Minibinder substitutions against a Pseudomonas AraC-family transcriptional regulator

Target sequence: MTYVFESVLQDQNMRYSSSGKKAVNPRAVIRVAFILMDNFSLMSFTAAMDALVTANLMGDAPIFDIVKIGLKGRVAMSDLGIAIPTDLDLSELRARHDLLLVVGGLRVDLKSTPCLRRKLFAAASAGTSLGGLWNGAYFLADARVMGGHTCAVHPDGRAMMADAFPDLRISDRSHVVDLERVTCAGASSSLRMMLEYIRVTKGSSLARAVEEILGCDEHEQVCGVSTVAVDSDPTLPQALKVALELMQKNIEEPLSLDDLAACAGISKRQLERRFFRFIGAAPARYYLELRLTRARQLVLQTNRSITDIAMATGFISMPHFHRRFRDFFDAAPGSYRATYEVRK

Starting binder: MSKEILELLREFLEILNKIRDKLYNLMYELHMMVEMNPKNKKDKKIVEELQKELRKFQKFVNDFEDFVEFEEEEEDRRDSRRDRRRRRR

The predicted pose of the binder on its target:
């Protein structure tokens, strides 16, 4: 940052709450490497890298050290026909990074090589966190380093992945971050995946700062269920669509599962089965998450008391509301609001 | 630290990196062989224990590399300061 305008905002945006800068020489720099497959998704790559670069701009010292790796030589051709200079060739890669991401894409050929398999195995054996963007998880599974982990992969590749790797656990989520394996479906989910990685490794304050600068809407991340499954999935049974609409319209006074089922024209047991089959969660769990999502919005967007918000979202027990909110959002409602109000 | 000592430390690090790379290649072969015979739990345990020891070695190599890189950056800063003092006129 060399622009005078940006330096004026450094302390006033309050992202680290301090001009109490530290001339600490941190050896805590997180080393991140991107393996760029031939025809990799440029959108997925730049979304992930931009989060890391933005995080570096927020700090007084480097937070992430980022390298790009080409398969043959020091260049990688993206899916958009734009060549990206890389820092290393795959043969030069050593097992010294903290995070190693394979960047896939729609037009990436799912043919690995012995060199790639060995490098991924060596990284896993060294304790490096491994990840994949789009169909990048294919190469991790091919190297047999996904045992015991759940992965996210682009929806178009899920069936092929399940057939090719019968023991692989594949999630319907857009991204999965468990510290050792970091995967996403690609495109915009690459940004959300990387924001979660930053949150887990460097804290919520930095992740929120990056998210705010990049314009990412936080409430979409905390929904916990796919918006595609709710809004536009044509395979949903009509009874399930009715129940979902009723939940949306009855937040303050939640309907019982018996009432939801009756209005949808099915038994409670049928309602539960359809939720498990098409949504992947129990109806009560989904309804709770919906109410908690509304509560989060009210916490961030209004000055209403936490008690009023709990009541407005159908909770009658404040200890229960606090526990559920904390379980889902990693902070009590008051603490959650206080963190965001520091920006005022 | 003298430039000669720093050059020897860099050379030592390069040897450590080569040893590490060879060990990971052997571990990959062992891992694949054990995966082909999953019923042999003794072999699996041995490979797992070797992986633990190799991870400790990896940590040592990484810490040493960080140290060498830090010292090289300090030497570059000293050279830059000397160059600026000479060009002051």
């Amino acid at each position: 940052m060399t622009y005078v305008f940006e330096s004026v905002l450094q302390d006033q945006n309050m992202r680290y709450s301090s001009s109490g800068k530290k001339a600490v020489n941190p050896r805590a720099v997180i080393r991140v490497a991107f393996i760029l497959m031939d025809n990799f998704s440029l959108m997925s790559f730049t979304a992930a890298m931009d989060a890391l670069v933005t995080a570096n701009l927020m700090g007084d010292a480097p937070i992430f050290d980022i390298v790009k790796i080409g398969l043959k030589g020091r260049v990688a051709m993206s899916d958009l026909g734009i060549a990206i200079p890389t820092d290393l060739d795959l043969s030069e890669l050593r097992a010294r990074h903290d995070l190693l991401l394979v960047v896939g894409g729609l037009r990436v050929d799912l043919k690995s090589t012995p060199c790639l398999r060995r490098k991924l195995f060596a990284a896993a054996s060294a304790g490096t966190s491994l990840g994949g963007l789009w169909n990048g998880a294919y190469f991790l599974a091919d190297a047999r380093v996904m045992g015991g982990h759940t992965c996210a992969v682009h929806p178009d590749g899920r069936a092929m992945m399940a057939d090719a790797f019968p023991d692989l656990r594949i999630s319907d989520r857009s991204h999965v971050v468990d510290l050792e394996r970091v995967t996403c479906a690609g495109a915009s989910s690459s940004l959300r995946m990387m924001l979660e990685y930053i949150r887990v490794t460097k804290g919520s304050s930095l992740a929120r700062a990056v998210e705010e600068i990049l314009g990412c809407d936080e409430h979409e991340q905390v929904c916990g269920v796919s918006t595609v499954a709710v809004d536009s999935d044509p395979t949903l049974p009509q009874a399930l669509k009715v129940a979902l609409e009723l939940m949306q319209k009855n937040i303050e006074e939640p309907l019982s599962l018996d009432d939801l089922a009756a209005c949808a024209g099915i038994s409670k047991r049928q309602l539960e089965r359809r939720f498990f089959r098409f949504i992947g969660a129990a109806p009560a769990r989904y309804y709770l998450e919906l109410r908690l999502t509304r509560a989060r919005q009210l916490v961030l967007q209004t000055n209403r008391s936490i008690t009023d918000i709990a009541m407005a979202t159908g909770f009658i027990s404040m200890p229960h509301f606090h526990r559920r909110f904390r379980d889902f959002f990693d902070a009590a409602p008051g603490s959650y609001r206080a963190t965001y109000e520091v920006r005022k | 630290m003298s430039k000669e000592i720093l050059e020897l430390l860099r050379e030592f690090l390069e040897i450590l990196n080569k040893i590490r790379d060879k060990l990971y290649n052997l571990m990959y072969e062992l891992h694949m062989m054990v995966e082909m015979n999953p019923k042999n739990k003794k072999d699996k345990k041995i490979v797992e224990e070797l992986q633990k020891e190799l991870r400790k070695f990896q940590k040592f190599v990484n810490d040493f590399e960080d140290f060498v890189e830090f010292e090289e950056e300090e030497e570059d800063r000293r050279d830059s300061r000397r160059d600026r003092r000479r060009r002051r006129r």

All structures and all gains, losses and ties in binding were computed, not measured.

Candidate 1. For the binder carrying p.Tyr28Asp and p.Arg55Leu, predicted association was disfavored relative to the starting design, which served as the template. Helix 1 traded a ring for an acid and helix 2 lost a positive charge. Neither design docked reliably, so contacts could not explain the drop.

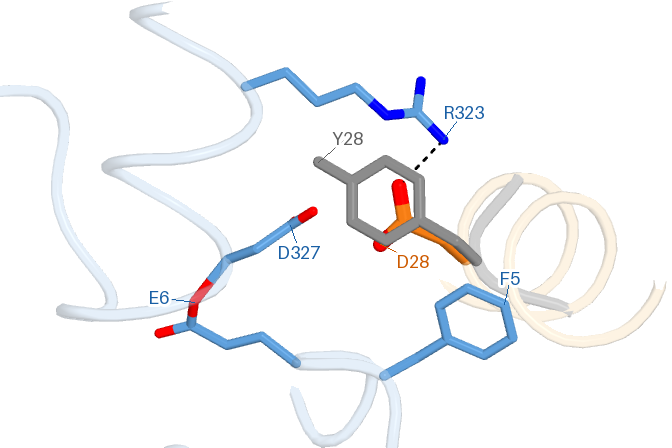
Binder p.Tyr28Asp (old side chain gray, new orange) near target Phe5, Glu6, Arg323 and Asp327 (blue), with the old binder overlaid on the new pose. Each close-up shows one of several predicted models, with close polar atoms joined by dashes; some don't hold up in repeat predictions, and the text doesn't count them.

Candidate 2. p.Glu29Met and p.Glu35Ile on the binder: predicted binding down versus the template. Two helix 1 acids became hydrophobic, possibly removing useful charge, though the pose remained uncertain.

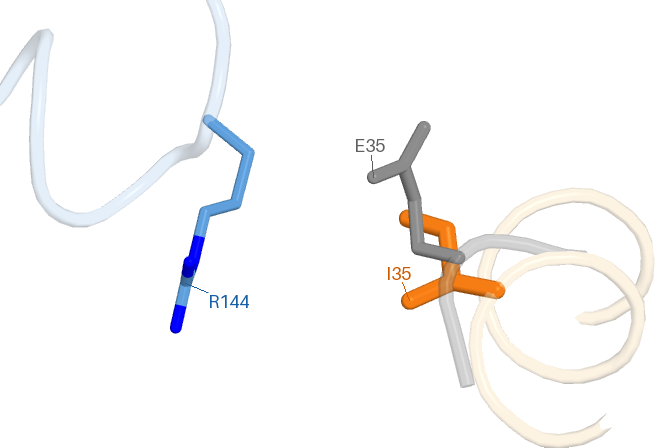
Binder p.Glu35Ile near target Arg144.

Candidate 3. p.Arg20Glu and p.Glu65Asn left the binder about as potent as the template in predicted binding. A charge reversal on helix 1 and a neutralized acid on helix 2 gave no dependable pose and were not kept.

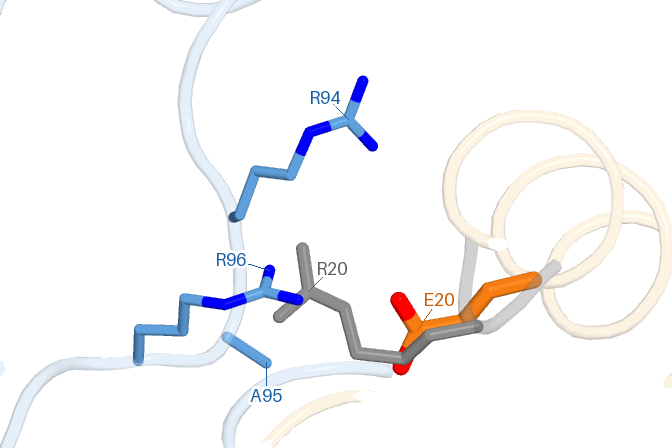
Binder p.Arg20Glu near target Arg94, Ala95 and Arg96.

Candidate 4. With p.His31Arg and p.Arg55Ile, predicted affinity was flagged as down. Helix 1 gained a positive charge and helix 2 lost one, but docking was too uncertain to interpret.

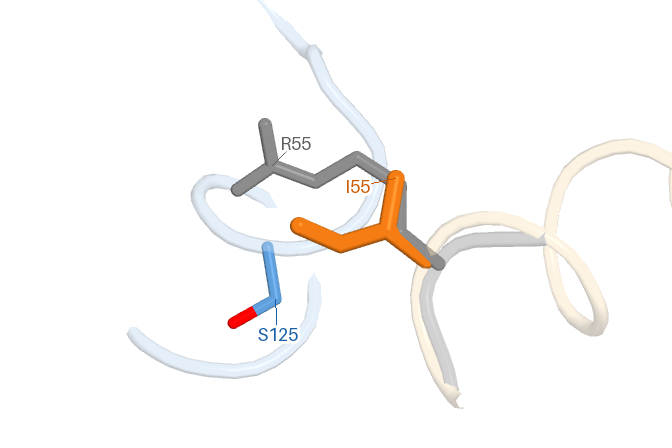
Binder p.Arg55Ile near target Ser125, with the old binder overlaid on the new pose.

Candidate 5. For the binder carrying p.Asn17Asp and p.Glu65Asp, modelled association was disfavored. An acid was added to helix 1 and another shortened on helix 2, with no trustworthy contacts to compare.

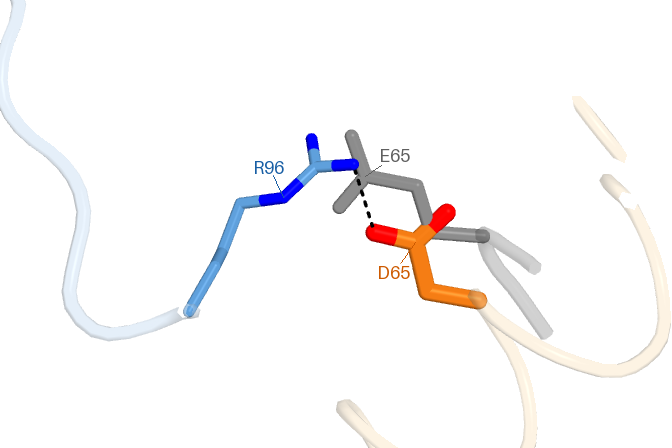
Binder p.Glu65Asp near target Arg96.

Candidate 6. p.His31Phe and p.Asp66Tyr on the binder: predicted binding roughly flat. A new aromatic side chain on each helix left the placement unresolved, and the starting design remained the template.

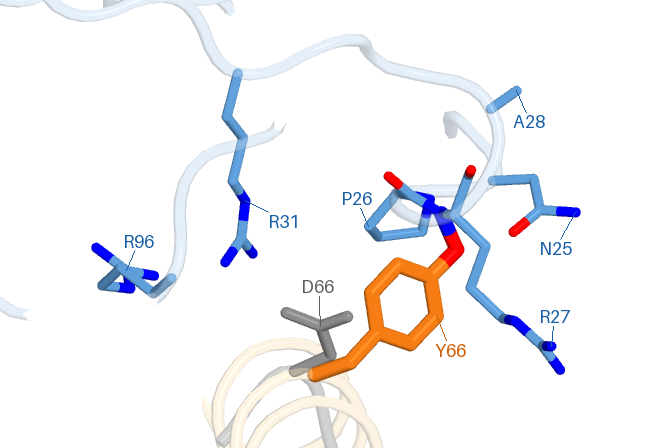
Binder p.Asp66Tyr near target Pro26, Arg31 and Arg96.

Candidate 7. p.Asp21Glu and p.Gln58Arg were predicted to render the binder less potent at binding. A longer acid on helix 1 and a bulky cation on helix 2 again gave no reliable pose to explain the result.

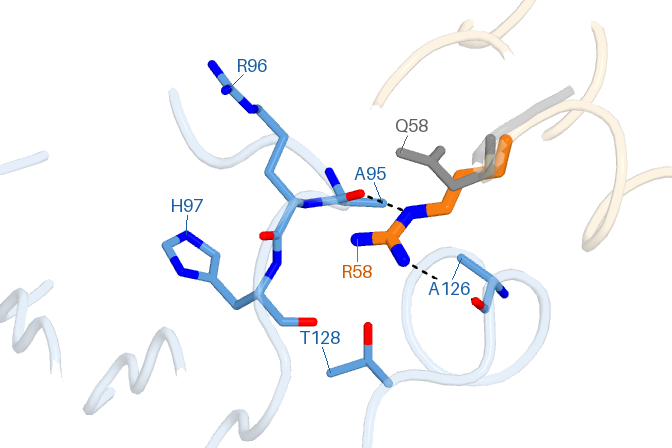
Binder p.Gln58Arg near target Ala95, Arg96 and Ala126.

Candidate 8. With p.His31Phe and p.Gln58Ser, predicted affinity was flagged as sharply up, and this became the template. A well-defined pose emerged, with binder Phe31 against target Phe121 and Arg144, and binder Ser58 grazing target Ala95 and Ala126. The phenyl ring plausibly suited its aromatic and cationic neighbors, while the small serine may have let helix 2 approach. Neither could be credited alone: Phe31 had brought no gain in candidate 6, so it may have needed Ser58 or been offset there by losing Asp66.

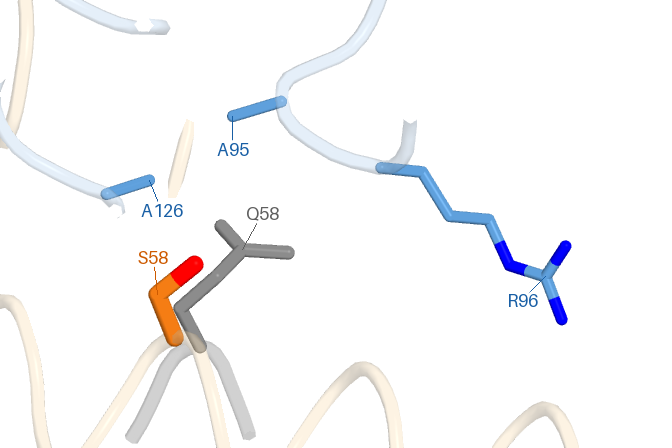
Binder p.Gln58Ser near target Ala95, Arg96 and Ala126.

Candidate 9. For the binder carrying p.Tyr28Leu and p.Glu69Asn, predicted association was strongly disfavored. Binder Tyr28 had lain across Arg117, Arg118 and Phe121 on a target helix, whereas leucine reached only the last two. On binder helix 2, Glu69 had formed salt bridges with target Arg31 and Arg96, while asparagine merely brushed Arg96. The bridge from binder Glu29 to target Arg118 also disappeared. Reduced packing and lost charge pairing probably both mattered.

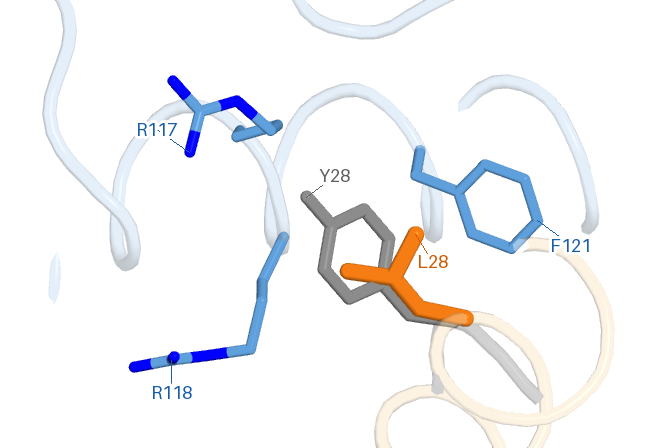
Binder p.Tyr28Leu near target Arg117, Arg118 and Phe121.

Candidate 10. p.Lys18Asp and p.Phe70Trp on the binder: predicted binding up, and both entered the template. Binder position 18 on helix 1 had no persistent contact before or after, while Trp70 on helix 2 just reached target Pro26, which phenylalanine had not. Binder Arg20 gained packing against target Ala95, and binder Asn62 a backbone hydrogen bond to target Arg96. The charge reversal may have suited this arginine-rich surface and the larger ring may have added reach, but their effects were not separated.

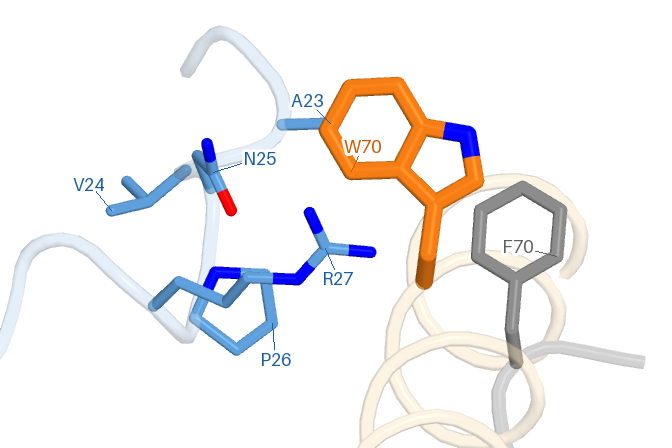
Binder p.Phe70Trp near target Ala23, Val24 and Pro26.

Candidate 11. p.Arg20Met and p.Ser58Tyr were predicted to render the binder far less potent at binding. Binder Arg20 had rested against Ala95 in a target loop and hydrogen-bonded to its backbone, and methionine did neither. Binder Tyr58 pressed against target Ala126, but binder Tyr24 lost that same partner, and the bridge from binder Glu14 to target Arg94 broke. The new ring may have crowded a spot better suited to serine.

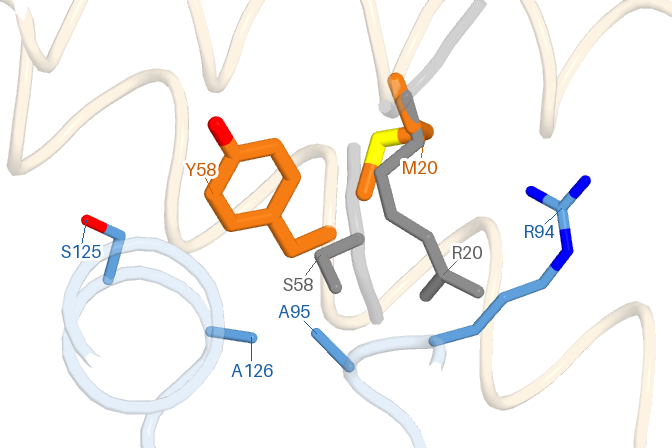
Binder p.Ser58Tyr and p.Arg20Met near target Arg94, Ala95, Ser125 and Ala126.

Candidate 12. With p.Asp66Glu and p.Arg87Met, predicted affinity was flagged as sharply down. Binder Asp66 had bridged target Arg31 and Arg96, whereas glutamate only skimmed Arg31. Binder Asn62 also lost its hydrogen bonds to target Ala95 and Arg96. Binder position 87 made no lasting contact in either form, so the likelier cause was the extra methylene at 66 misplacing an unchanged charge.

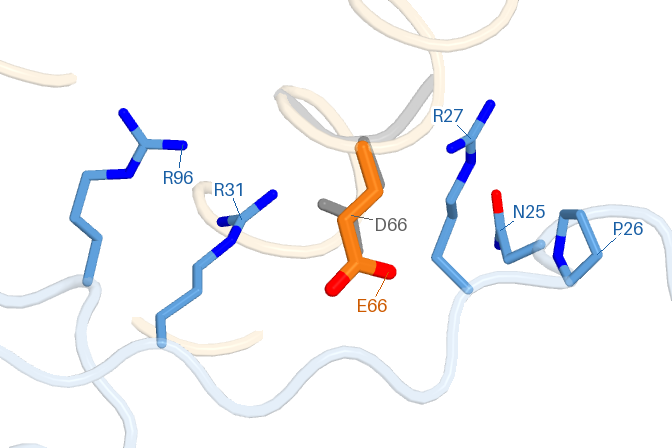
Binder p.Asp66Glu near target Pro26, Arg31 and Arg96.

Candidate 13. For the binder carrying p.Tyr28Glu and p.Arg77Ile, modelled association was strongly disfavored, and the pose became unreliable. Binder Arg77 had held no stable contact, while Tyr28 had covered target Arg117, Arg118 and Phe121. This suggested that an acid could not replace the ring's broad surface, even beside two arginines.

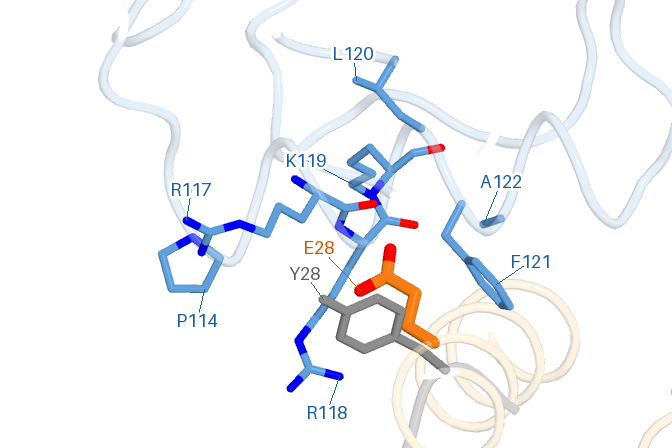
Binder p.Tyr28Glu, overlaid on the template's pose, near target Arg117, Arg118 and Phe121.

Candidate 14. p.Asn17His and p.Met27Phe on the binder: predicted binding down. Binder His17 kept the packing against target Arg94 and added a hydrogen bond, while binder Phe27 reached target Ser125 as well as Phe121. Against these gains, binder Asn62 lost its backbone hydrogen bond to target Arg96. The contacts did not clearly explain the decline.

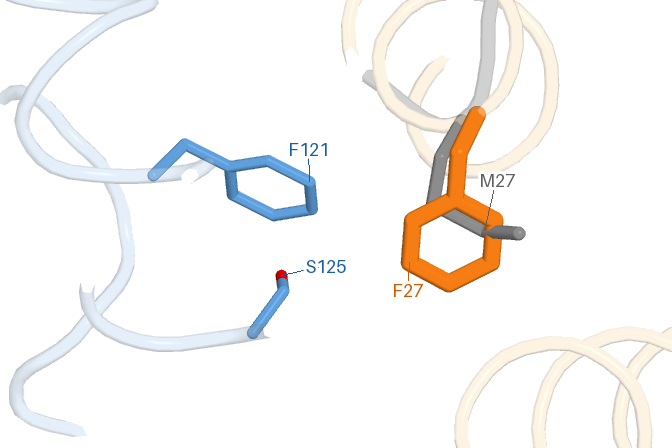
Binder p.Met27Phe near target Phe121 and Ser125.

Candidate 15. p.Asn25Tyr and p.Gln51His were predicted to render the binder much less potent at binding. Glancing contacts became closer, with binder Tyr25 against target Arg118 and binder His51 packed and hydrogen-bonded to target Ser125. However, binder Arg20 lost its hold on target Ala95, and binder Tyr24 its packing against target Ala126. The new rings may have shifted the binder away from more valuable contacts.

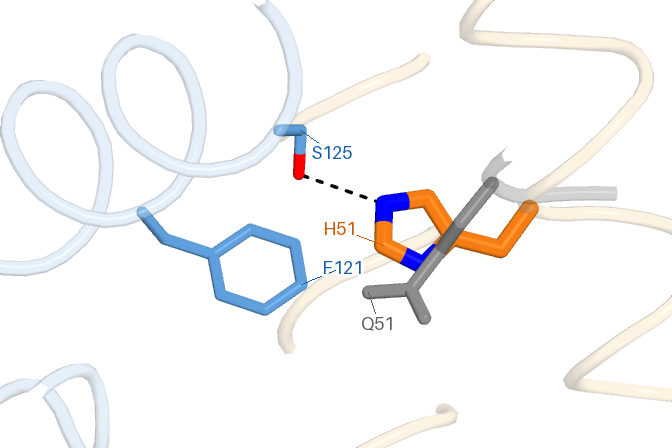
Binder p.Gln51His near target Phe121 and Ser125.

Candidate 16. With p.Tyr24Leu and p.Asn25Asp, predicted affinity was flagged as up, and both joined the template. Binder Leu24 covered target Ala122, Ser125 and Ala126 as tyrosine had, and binder Asp25, like asparagine, only grazed target Arg118. Binder Ser58 settled against target Ala126, although binder Met27 loosened from target Phe121 and binder Arg55 lost a hydrogen bond to the target Ser125 backbone. Leucine may have fitted these small residues more snugly, or aspartate may have added electrostatic attraction.

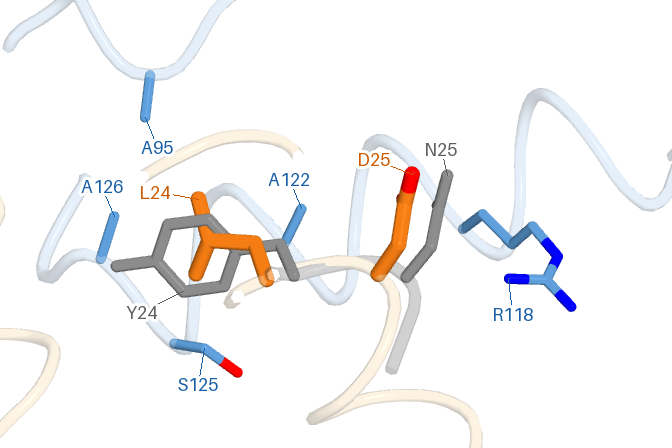
Binder p.Tyr24Leu and p.Asn25Asp near target Arg118, Ala122, Ser125 and Ala126.

Candidate 17. For the binder carrying p.Asp21Glu and p.Met27Leu, predicted association was about on par with the template, which was retained. Binder position 21 exchanged its salt bridge with target Arg94 for packing there and a hydrogen bond to the target Ala95 backbone. Binder Leu27 sat more firmly on target Phe121, and binder Asp25 bridged to target Arg118. Meanwhile, binder Asn62 lost both hydrogen bonds and binder Leu24 its packing against target Ala126, so gains and losses apparently cancelled.

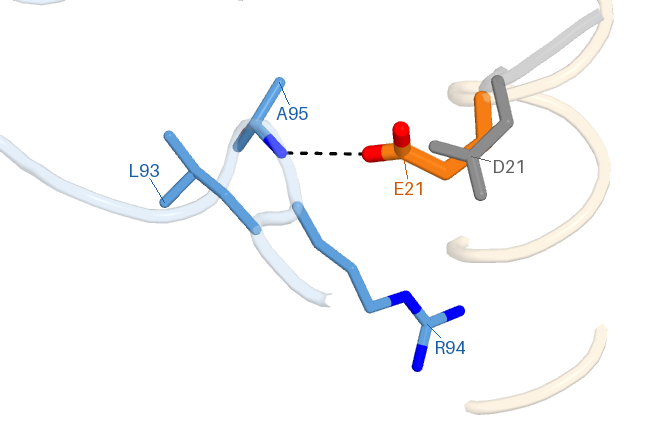
Binder p.Asp21Glu near target Leu93, Arg94 and Ala95.

The best design overall was candidate 16, predicted to bind far better than the start through a confidently modelled interface. It carried p.Lys18Asp, p.Tyr24Leu, p.Asn25Asp, p.His31Phe, p.Gln58Ser and p.Phe70Trp.

Final binder: MSKEILELLREFLEILNDIRDKLLDLMYELFMMVEMNPKNKKDKKIVEELQKELRKFSKFVNDFEDFVEWEEEEEDRRDSRRDRRRRRR

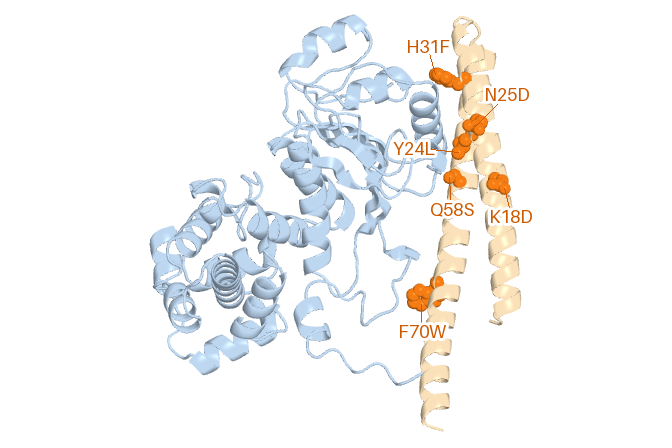
The final complex, with the target pale blue, the binder pale orange and side chains differing from the start as orange spheres.

For this target, the predictions favored a packed center surrounded by acids facing its arginines. At the center, aromatic binder residues Tyr28 and Phe31 met target Phe121, while aliphatic Leu24 and small Ser58 of the binder fitted around target Ala126. Around them, binder Glu14, Asp18 and Asp21 paired with target Arg94, binder Glu29 with target Arg118, and binder Glu35 with target Arg144. Binder Asp66 and Glu69 each bridged target Arg31 and Arg96, with binder Glu65 joining at the latter. Binder Arg20 and Asn62 supplied hydrogen bonds to the target Ala95 backbone, and the large ring of binder Trp70 covered target Ala23, Val24 and Pro26.

Because substitutions came in pairs, preferences at single positions remained inferences. On the binder, the predictions argued against removing the ring at 28, lengthening the acid at 66, neutralizing 69, giving up the hydrogen bond at 20, or placing bulky rings at 25, 51 or 58. Added contacts brought no predicted gain when they came at the cost of the binder's hydrogen bonds to the target loop at Ala95 and Arg96.